Scientist: The target is the bacterial ribonuclease VapC: MTVAPTHLLDTSVYSQVLKPRPLPSVVRRWQQLGDDRLAISSICEAELLYGLALRGSERLYASYERALKDRLRMFAVDRAVAVAFAASKAAQREKGRMVADLDLLIAATAKAHGLVVATTNAKHFNLLEGLAVEDWSQ

The starting nanobody is: EVQLVESGGGLVQPGGSLRLSCVGSGRNFNKFAVGWYRQAPGQEPEFLARIRSSGVARYADSVKGRFTISRDLAKSTVYLQMDYLKPEDTAVYYCNALLFGPAYDAWGQGTQVTVSS

Co-folded model of the target and the binder:
Amino acid sequence: MTVAPTHLLDTSVYSQVLKPRPLPSVVRRWQQLGDDRLAISSICEAELLYGLALRGSERLYASYERALKDRLRMFAVDRAVAVAFAASKAAQREKGRMVADLDLLIAATAKAHGLVVATTNAKHFNLLEGLAVEDWSQ
Amino acid sequence: EVQLVESGGGLVQPGGSLRLSCVGSGRNFNKFAVGWYRQAPGQEPEFLARIRSSGVARYADSVKGRFTISRDLAKSTVYLQMDYLKPEDTAVYYCNALLFGPAYDAWGQGTQVTVSS
């Protein structure tokens, strides 16, 4: 019987695994919840992999393979996520707000699956209606 | 702090079997994925298998069908059953708990497995 995730990590939290000095608050909350309670979107994975590609470090990519690859449940951008994204983006446009599409897709994934977004950049998500957000920077 | 102790290594003839044990301590040990790696002299460490707290297991292609990872949460122990052993399986076998990332991971001291006639 698999344990269901409760949290969707954004890239600011997910990338901490590969840092030599991760934020203690992220380490503590991650370890308290455990891997089975955590998930990522395919967008978060794409952002992480893009960062690795820019760095071009074989050592860092090996660390990713050891410590992150296939570790957490990953949600794709399927129809339910696409619907949530479209609604959120339209609502932000009506309010004259500019939120990055990738952040909107991560948020839409969380909404579609009833997950809490874990982030160190809570201000990126706090303006999005109907989204539960936890600030893991503290 | 999580600490890991491996046991069960030894000398075995080709075609034989061994079961390795990894006993973990520490409050949250059972929440973490635990895996097995091996390293032969002059070789890079090789991932073998990993099991999540949920019981979901993953295997390297090189050992799939011959090695089985399992865990007993009540005993805080992860096992690696190794069957049909070959001389190329000779290595030091390490268990590893994935606590967060490379800076935080826990490793055991290793247990030697030698497969020879």
């Amino acid at each position: 019987m698999t344990v269901a995730p409760t949290h969707l990590l954004d890239t600011s939290v997910y990338s901490q695994v590969l840092k030599p000095r991760p934020l203690p608050s992220v380490v503590r909350r991650w370890q308290q919840l455990g891997d089975d309670r955590l998930a990522i979107s395919s967008i978060c994975e794409a952002e992480l992999l893009y960062g690795l590609a820019l760095r071009g470090s074989e050592r860092l990519y090996a660390s990713y393979e050891r410590a992150l690859k296939d570790r957490l449940r990953m949600f794709a951008v399927d129809r339910a996520v696409a619907v949530a994204f479209a609604a959120s983006k339209a609502a932000q446009r009506e309010k004259g707000r500019m939120v990055a599409d990738l952040d909107l897709l991560i948020a839409a994934t969380a909404k579609a699956h009833g997950l809490v977004v874990a982030t160190t950049n809570a201000k990126h998500f706090n303006l999005l209606e109907g989204l539960a957000v936890e600030d893991w920077s503290q | 702090e999580v600490q890991l102790v491996e046991s069960g290594g030894g000398l075995v003839q080709p075609g034989g079997s061994l079961r390795l044990s990894c006993v973990g301590s520490g409050r949250n040990f059972n929440k973490f994925a635990v895996g097995w790696y091996r390293q032969a002299p002059g070789q890079e460490p090789e991932f073998l298998a990993r099991i999540r707290s949920s019981g979901v297991a993953r295997y390297a292609d090189s050992v799939k069908g011959r090695f089985t990872i399992s865990r007993d949460l009540a005993k805080s122990t992860v096992y690696l059953q190794m069957d049909y052993l070959k001389p190329e399986d000779t290595a030091v076998y390490y268990c590893n708990a994935l606590l967060f990332g490379p800076a935080y991971d826990a490793w055991g001291q290793g247990t030697q497995v030698t497969v020879s006639s």

Every statement about binding here is inferred from predicted structures, and nothing is measured.

What does the replacement R52F in CDR2 do in the first trial?

Colleague: The nanobody is predicted to bind more tightly, making this the best design so far. Its Arg52 only grazes the target's Asp36 and Arg71, whereas Phe52 rests against Asp70 and Arg71. A neutral ring may suit the neighbouring arginine better than another positive charge does.

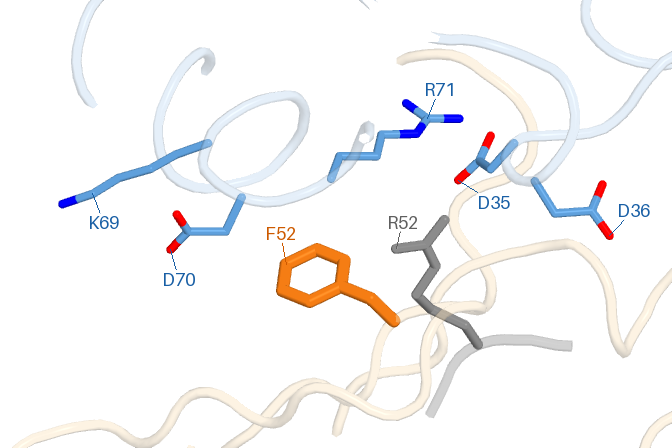
R52F beside target Asp70 and Arg71, with the old side chain gray, the new one orange and target residues blue. Only one of the repeated predictions is pictured each time, with dashes for its possible hydrogen bonds; the text goes by what most predictions agree on, which may be fewer bonds.

Scientist: What about adding L98T and F100Y in CDR3?

Colleague: That variant is predicted to bind more weakly. Tyr100 keeps the phenylalanine's contacts and adds a hydrogen bond to the backbone of target Val17. Thr98, however, loses leucine's packing against target Ala67 and Arg71 and its backbone hydrogen bond to Arg71. Either replacement could be responsible.

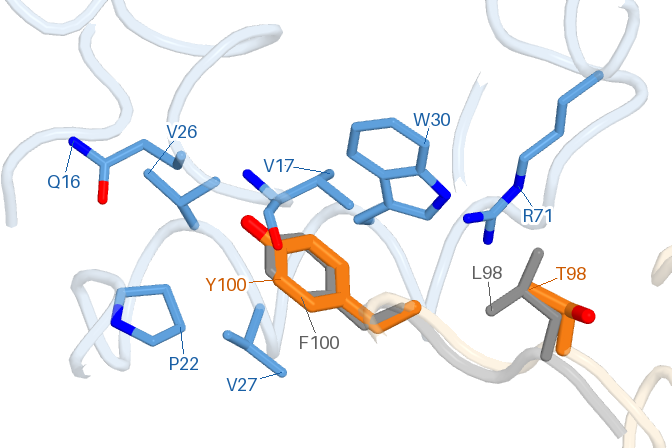
L98T and F100Y near target Val17, Trp30 and Arg71.

Scientist: And F52Y with L98A?

Colleague: Predicted binding is about the same, so neither is kept. Tyr52 adds a hydrogen bond to the backbone of target Lys69. Ala98 gives up leucine's packing but retains the backbone bond to target Arg71, which may matter more.

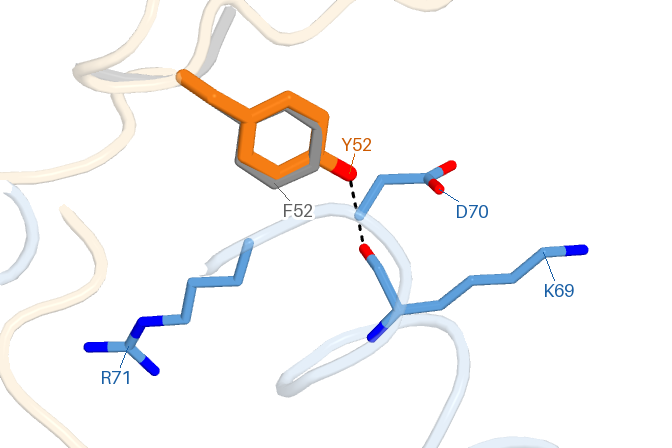
F52Y beside target Lys69, Asp70 and Arg71.

Scientist: How do F52M and F100W fare?

Colleague: This pair is predicted to bind far more weakly. Both side chains keep their target neighbours, but other contacts go, including hydrogen bonds from binder Asn28 to target Gln31 and binder Tyr37 to target Arg66. The bulkier tryptophan may strain the fit, though methionine could contribute.

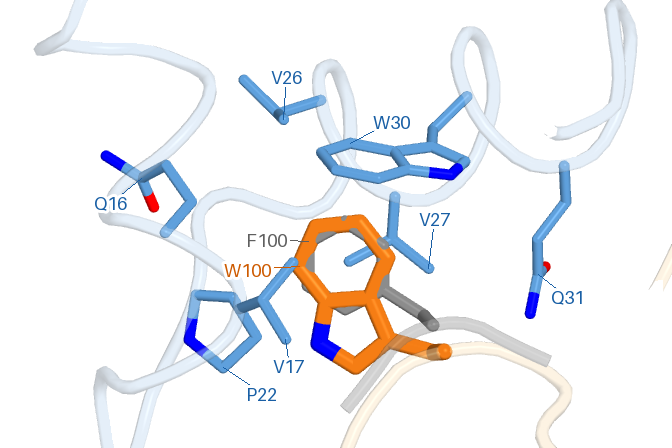
F100W among target Val17, Pro22, Val27 and Trp30.

Scientist: What happens with K31R in CDR1 plus L98W?

Colleague: The model has it binding more weakly. Arg31 trades a backbone hydrogen bond with target Asp35 for a bond to Gln31. Trp98 leans on target Arg66 instead of Ala67 and Arg71, and binder positions 98 and 100 both lose their backbone bonds to Arg71.

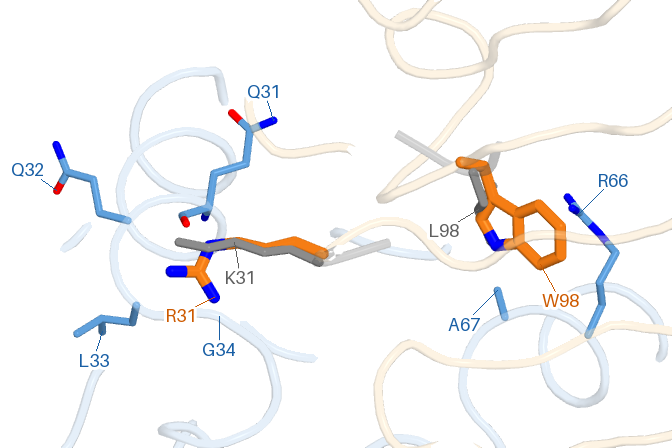
K31R and L98W near target Gln31, Gly34 and Arg66, with the old binder overlaid on the new pose.

Scientist: Suppose each CDR changes, with A33P, V56I and P102L?

Colleague: Expected binding hardly changes, and none is retained. Pro33 gains contact with target Arg71, and Leu102 covers target Ser63, Arg66 and Ala67, where proline makes little contact. Position 56 has no steady partner either way. Losing the bond from binder Tyr37 to target Arg66 may offset the gains.

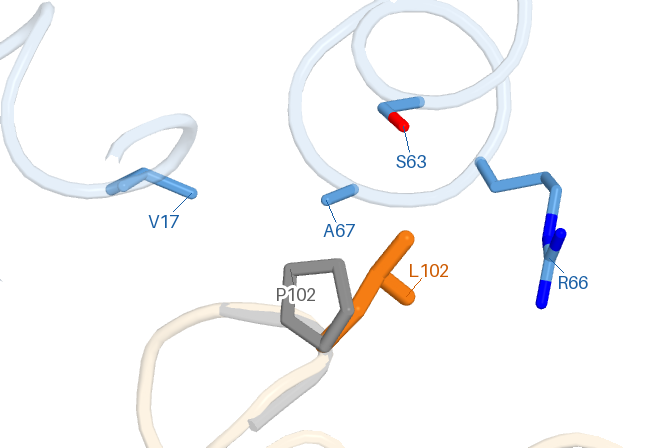
P102L beside target Ser63, Arg66 and Ala67.

Scientist: What does L99P in CDR3 do?

Colleague: It is predicted to bind more weakly. Neither leucine nor proline makes much contact here, but binder Asn28 and Lys31 lose their hydrogen bonds to the target backbone. Proline's rigidity may disturb CDR1 indirectly.

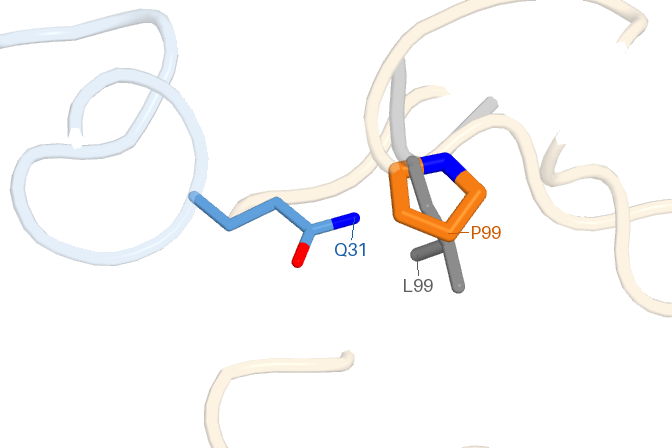
L99P next to target Gln31.

Scientist: And N96Q with F100V, both in CDR3?

Colleague: Weaker binding is predicted. Position 96 stays marginal. Phe100 fills a largely hydrophobic target pocket made of Gln16, Val17, Pro22, Val26, Val27 and Trp30, while valine reaches only Val17, Val27 and Trp30 and loses the backbone bond to Arg71. It is probably too small.

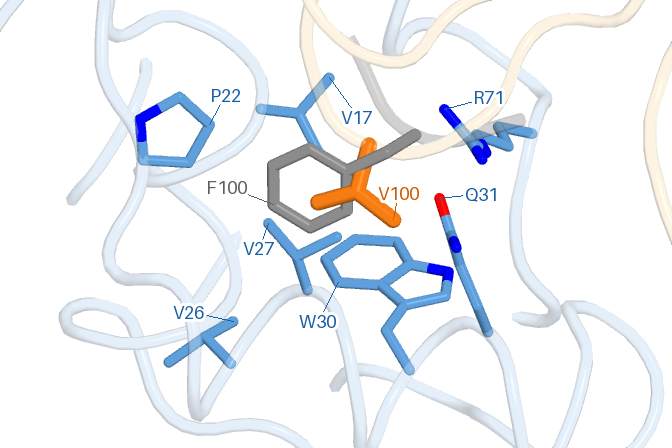
F100V among target Val17, Val27 and Trp30.

Scientist: How about F32L in CDR1 and Y104N in CDR3?

Colleague: Predicted binding is essentially unchanged, so the best design so far still carries only R52F. Position 32 lets go of target Gln31 and Gly34, and position 104 mostly leaves target Pro22 and Val27. New packing by binder Phe52 and Pro102 may compensate.

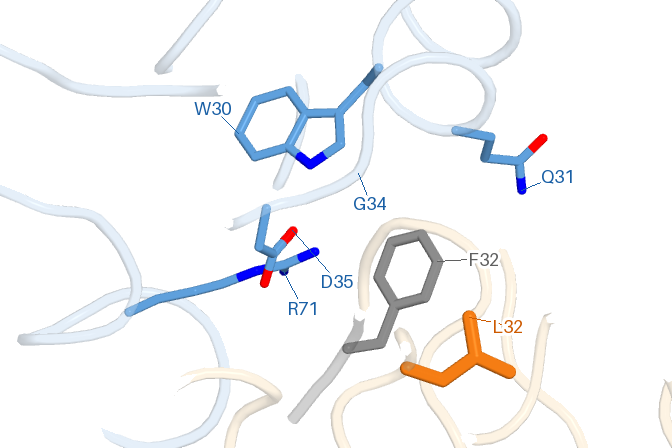
F32L near target Gln31 and Gly34.

Scientist: What if A33P and L99P come together?

Colleague: The combination is predicted to bind more tightly and becomes the best design so far. Replacing two residues that scarcely reach the target, Pro33 settles against target Arg71 and Pro99 against target Gln31. L99P alone weakens predicted binding, so Pro33 appears to help in this setting, perhaps by shaping how the loops sit together.

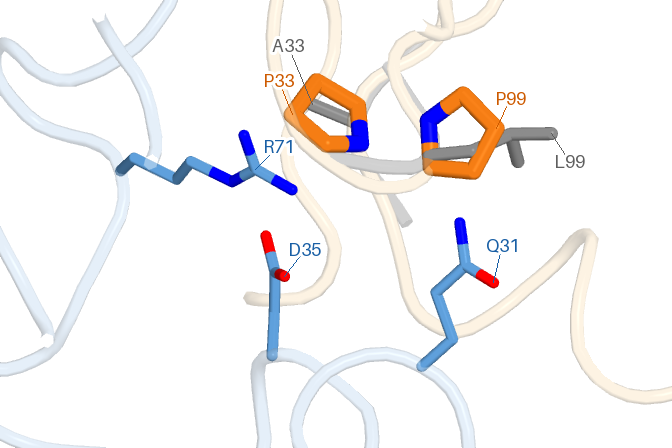
A33P and L99P with target Gln31, Asp35 and Arg71.

Scientist: From there, what do N28T in CDR1 and P102L give?

Colleague: About equal binding is expected, and neither stays. Leu102 extends proline's contact with target Ala67 to Ser63 and Arg66, while Thr28 loses asparagine's hydrogen bond to the backbone of target Gln31. The effects may cancel.

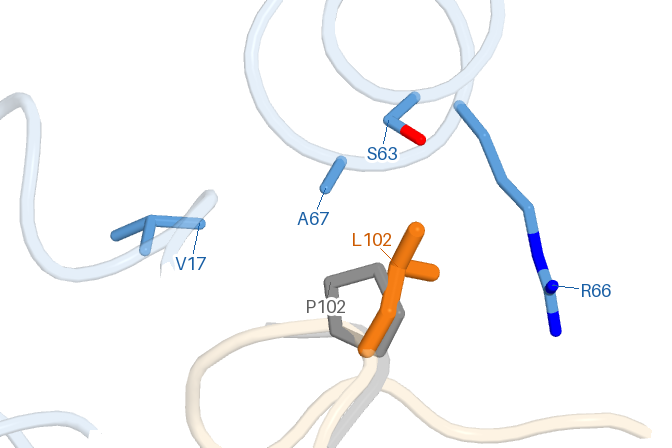
P102L alongside target Ser63, Arg66 and Ala67.

Scientist: And F52R with S53T in CDR2?

Colleague: That design is predicted to bind more weakly. Arg52 keeps the packing against target Asp70 and Arg71 and bonds to their backbones, while Thr53 gains a hydrogen bond to target Asp36. These contacts don't explain the result, although it agrees with the first trial's preference for phenylalanine.

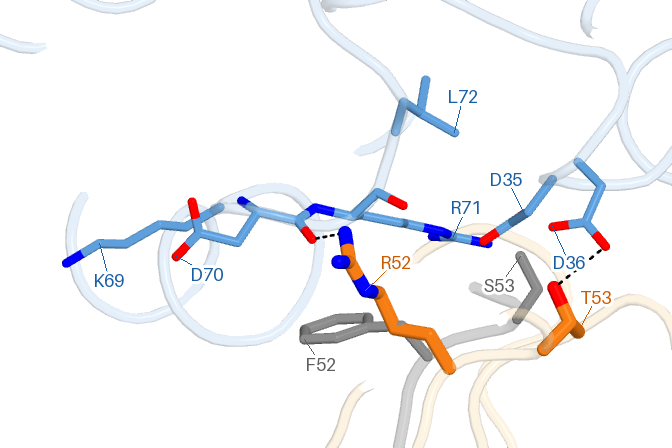
F52R and S53T near target Asp36, Asp70 and Arg71.

Scientist: What comes of P102W?

Colleague: The nanobody is expected to bind more weakly. Tryptophan touches target Arg66 as well as Ala67, but binder Tyr37 and Leu98 lose their contacts with Arg66. The large ring may crowd that arginine away from its partners.

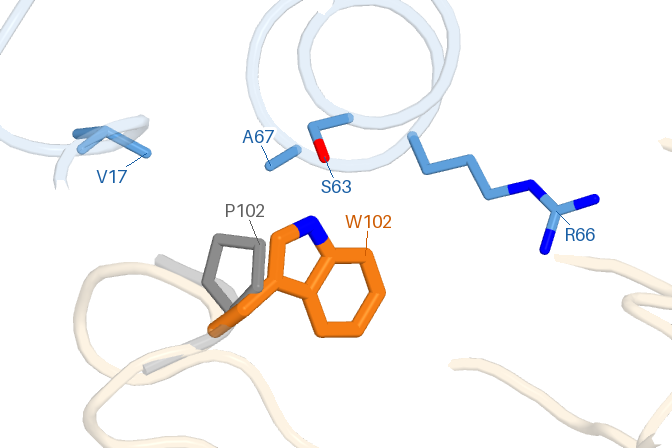
P102W beside target Arg66 and Ala67.

Scientist: What about P102L, Y104L and D105E, all in CDR3?

Colleague: This variant is predicted to bind more tightly and is now the best design so far. Leu102 spreads from target Ala67 to Ser63 and Arg66. Leu104 gives up tyrosine's packing, binder Ala103 takes over at target Pro22, and Glu105 preserves aspartate's salt bridge with target Arg66. No single replacement can take the credit, especially as earlier trials containing P102L come out level.

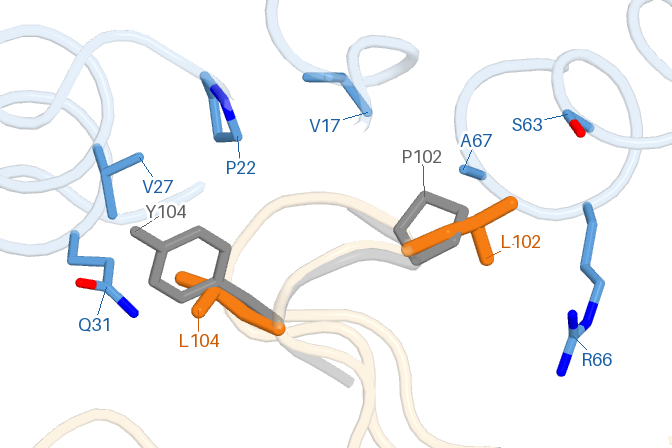
P102L and Y104L near target Pro22, Val27, Arg66 and Ala67.

Scientist: On that design, how do P33A and L102P fare?

Colleague: Far weaker binding is predicted. Ala33 loses contact with target Arg71, and Pro102 retains only target Ala67. Hydrogen bonds from binder Asn28, Lys31 and Leu98 also vanish, suggesting that one or both replaced residues support the wider interface.

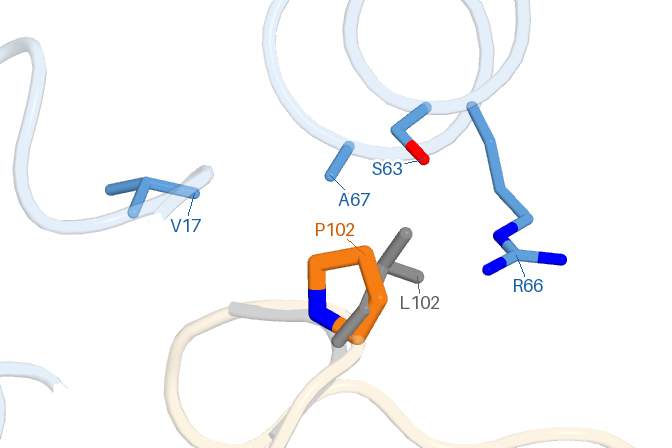
L102P beside target Ser63, Arg66 and Ala67.

Scientist: And F100H?

Colleague: With histidine, it is predicted to bind more weakly. The ring keeps most pocket contacts and the backbone bond to target Arg71 survives, but target Val26 is out of reach. A smaller, more polar ring probably suits this greasy pocket less well.

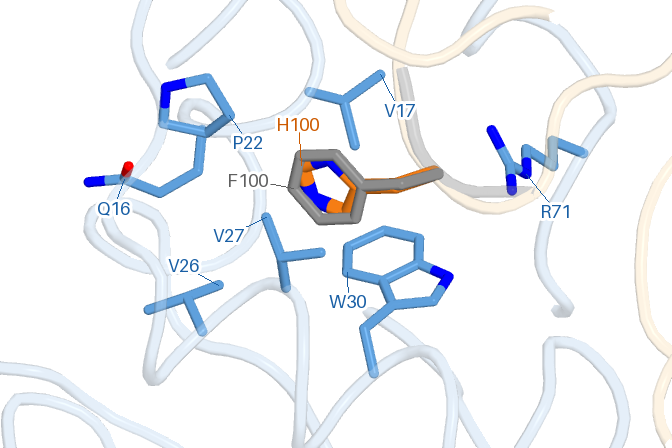
F100H among target Val17, Val26 and Trp30.

Scientist: What happens with P33E, F100L and L102T?

Colleague: The design is modelled as binding far more weakly, and its pose shifts. Glu33 swaps packing for a salt bridge with target Arg71, Leu100 fills only part of the pocket, and Thr102 leaves the target helix around Arg66 to bond with the backbone of Val17, Leu18 and Lys19. The new polar contacts apparently cannot replace what is lost.

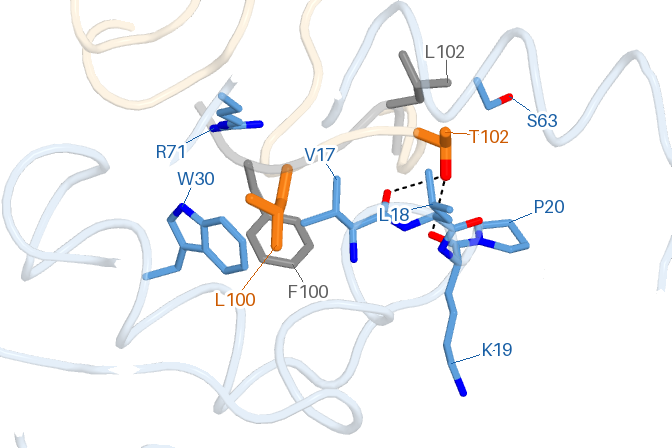
F100L and L102T near target Val17, Leu18, Lys19 and Trp30.

Scientist: And R50K and F52L in CDR2, with G101L in CDR3?

Colleague: It is predicted to bind far more weakly. Lys50 eases a close approach of like charges with target Arg66, but Leu52 loses the ring's contact with target Asp70. Leu101 finds no steady partner where glycine skims target Val17. Lost packing or reduced loop flexibility could be the cause.

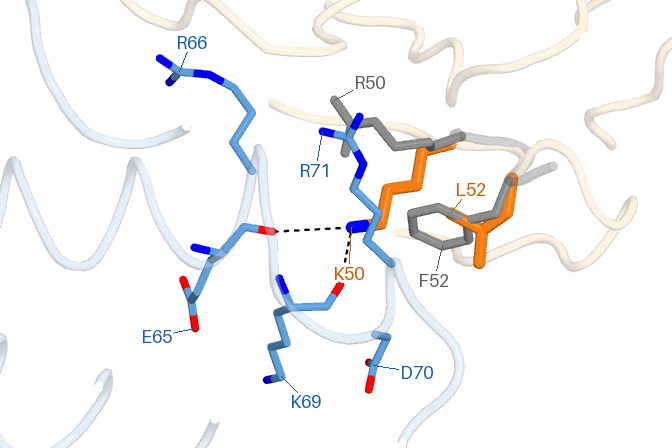
R50K and F52L near target Arg66, Asp70 and Arg71.

Scientist: Which design is best overall?

Colleague: The one carrying A33P, R52F, L99P, P102L, Y104L and D105E. It is predicted to bind far more tightly than the start, with a confidently modelled interface. Its sequence is: EVQLVESGGGLVQPGGSLRLSCVGSGRNFNKFPVGWYRQAPGQEPEFLARIFSSGVARYADSVKGRFTISRDLAKSTVYLQMDYLKPEDTAVYYCNALPFGLALEAWGQGTQVTVSS

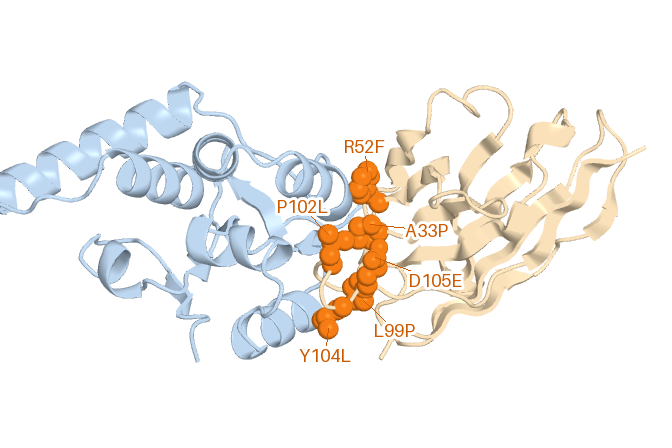
The final complex, with the target pale blue, the binder pale orange and side chains that differ from the start as orange spheres.

Scientist: So what does this target want from a binder?

Colleague: The predictions favor phenylalanine at binder position 100, in the target pocket around Val17 and Trp30. Around target Arg71, they favor an aromatic ring at 52, Pro33 paired with Pro99, and backbone hydrogen bonds from 98 and 100. Along the target helix bearing Arg66, they favor Leu102 in company with Leu104 and Glu105, whose acidic side chain meets that arginine. Binder Asn28, Lys31, Tyr37 and Arg58 add polar contacts.

They argue against arginine at 52, tryptophan at 102 and Pro99 without Pro33. Every trial replacing Phe100 also weakens predicted binding, though only histidine is tested alone. Above all, they discourage trading close packing for extra hydrogen bonds.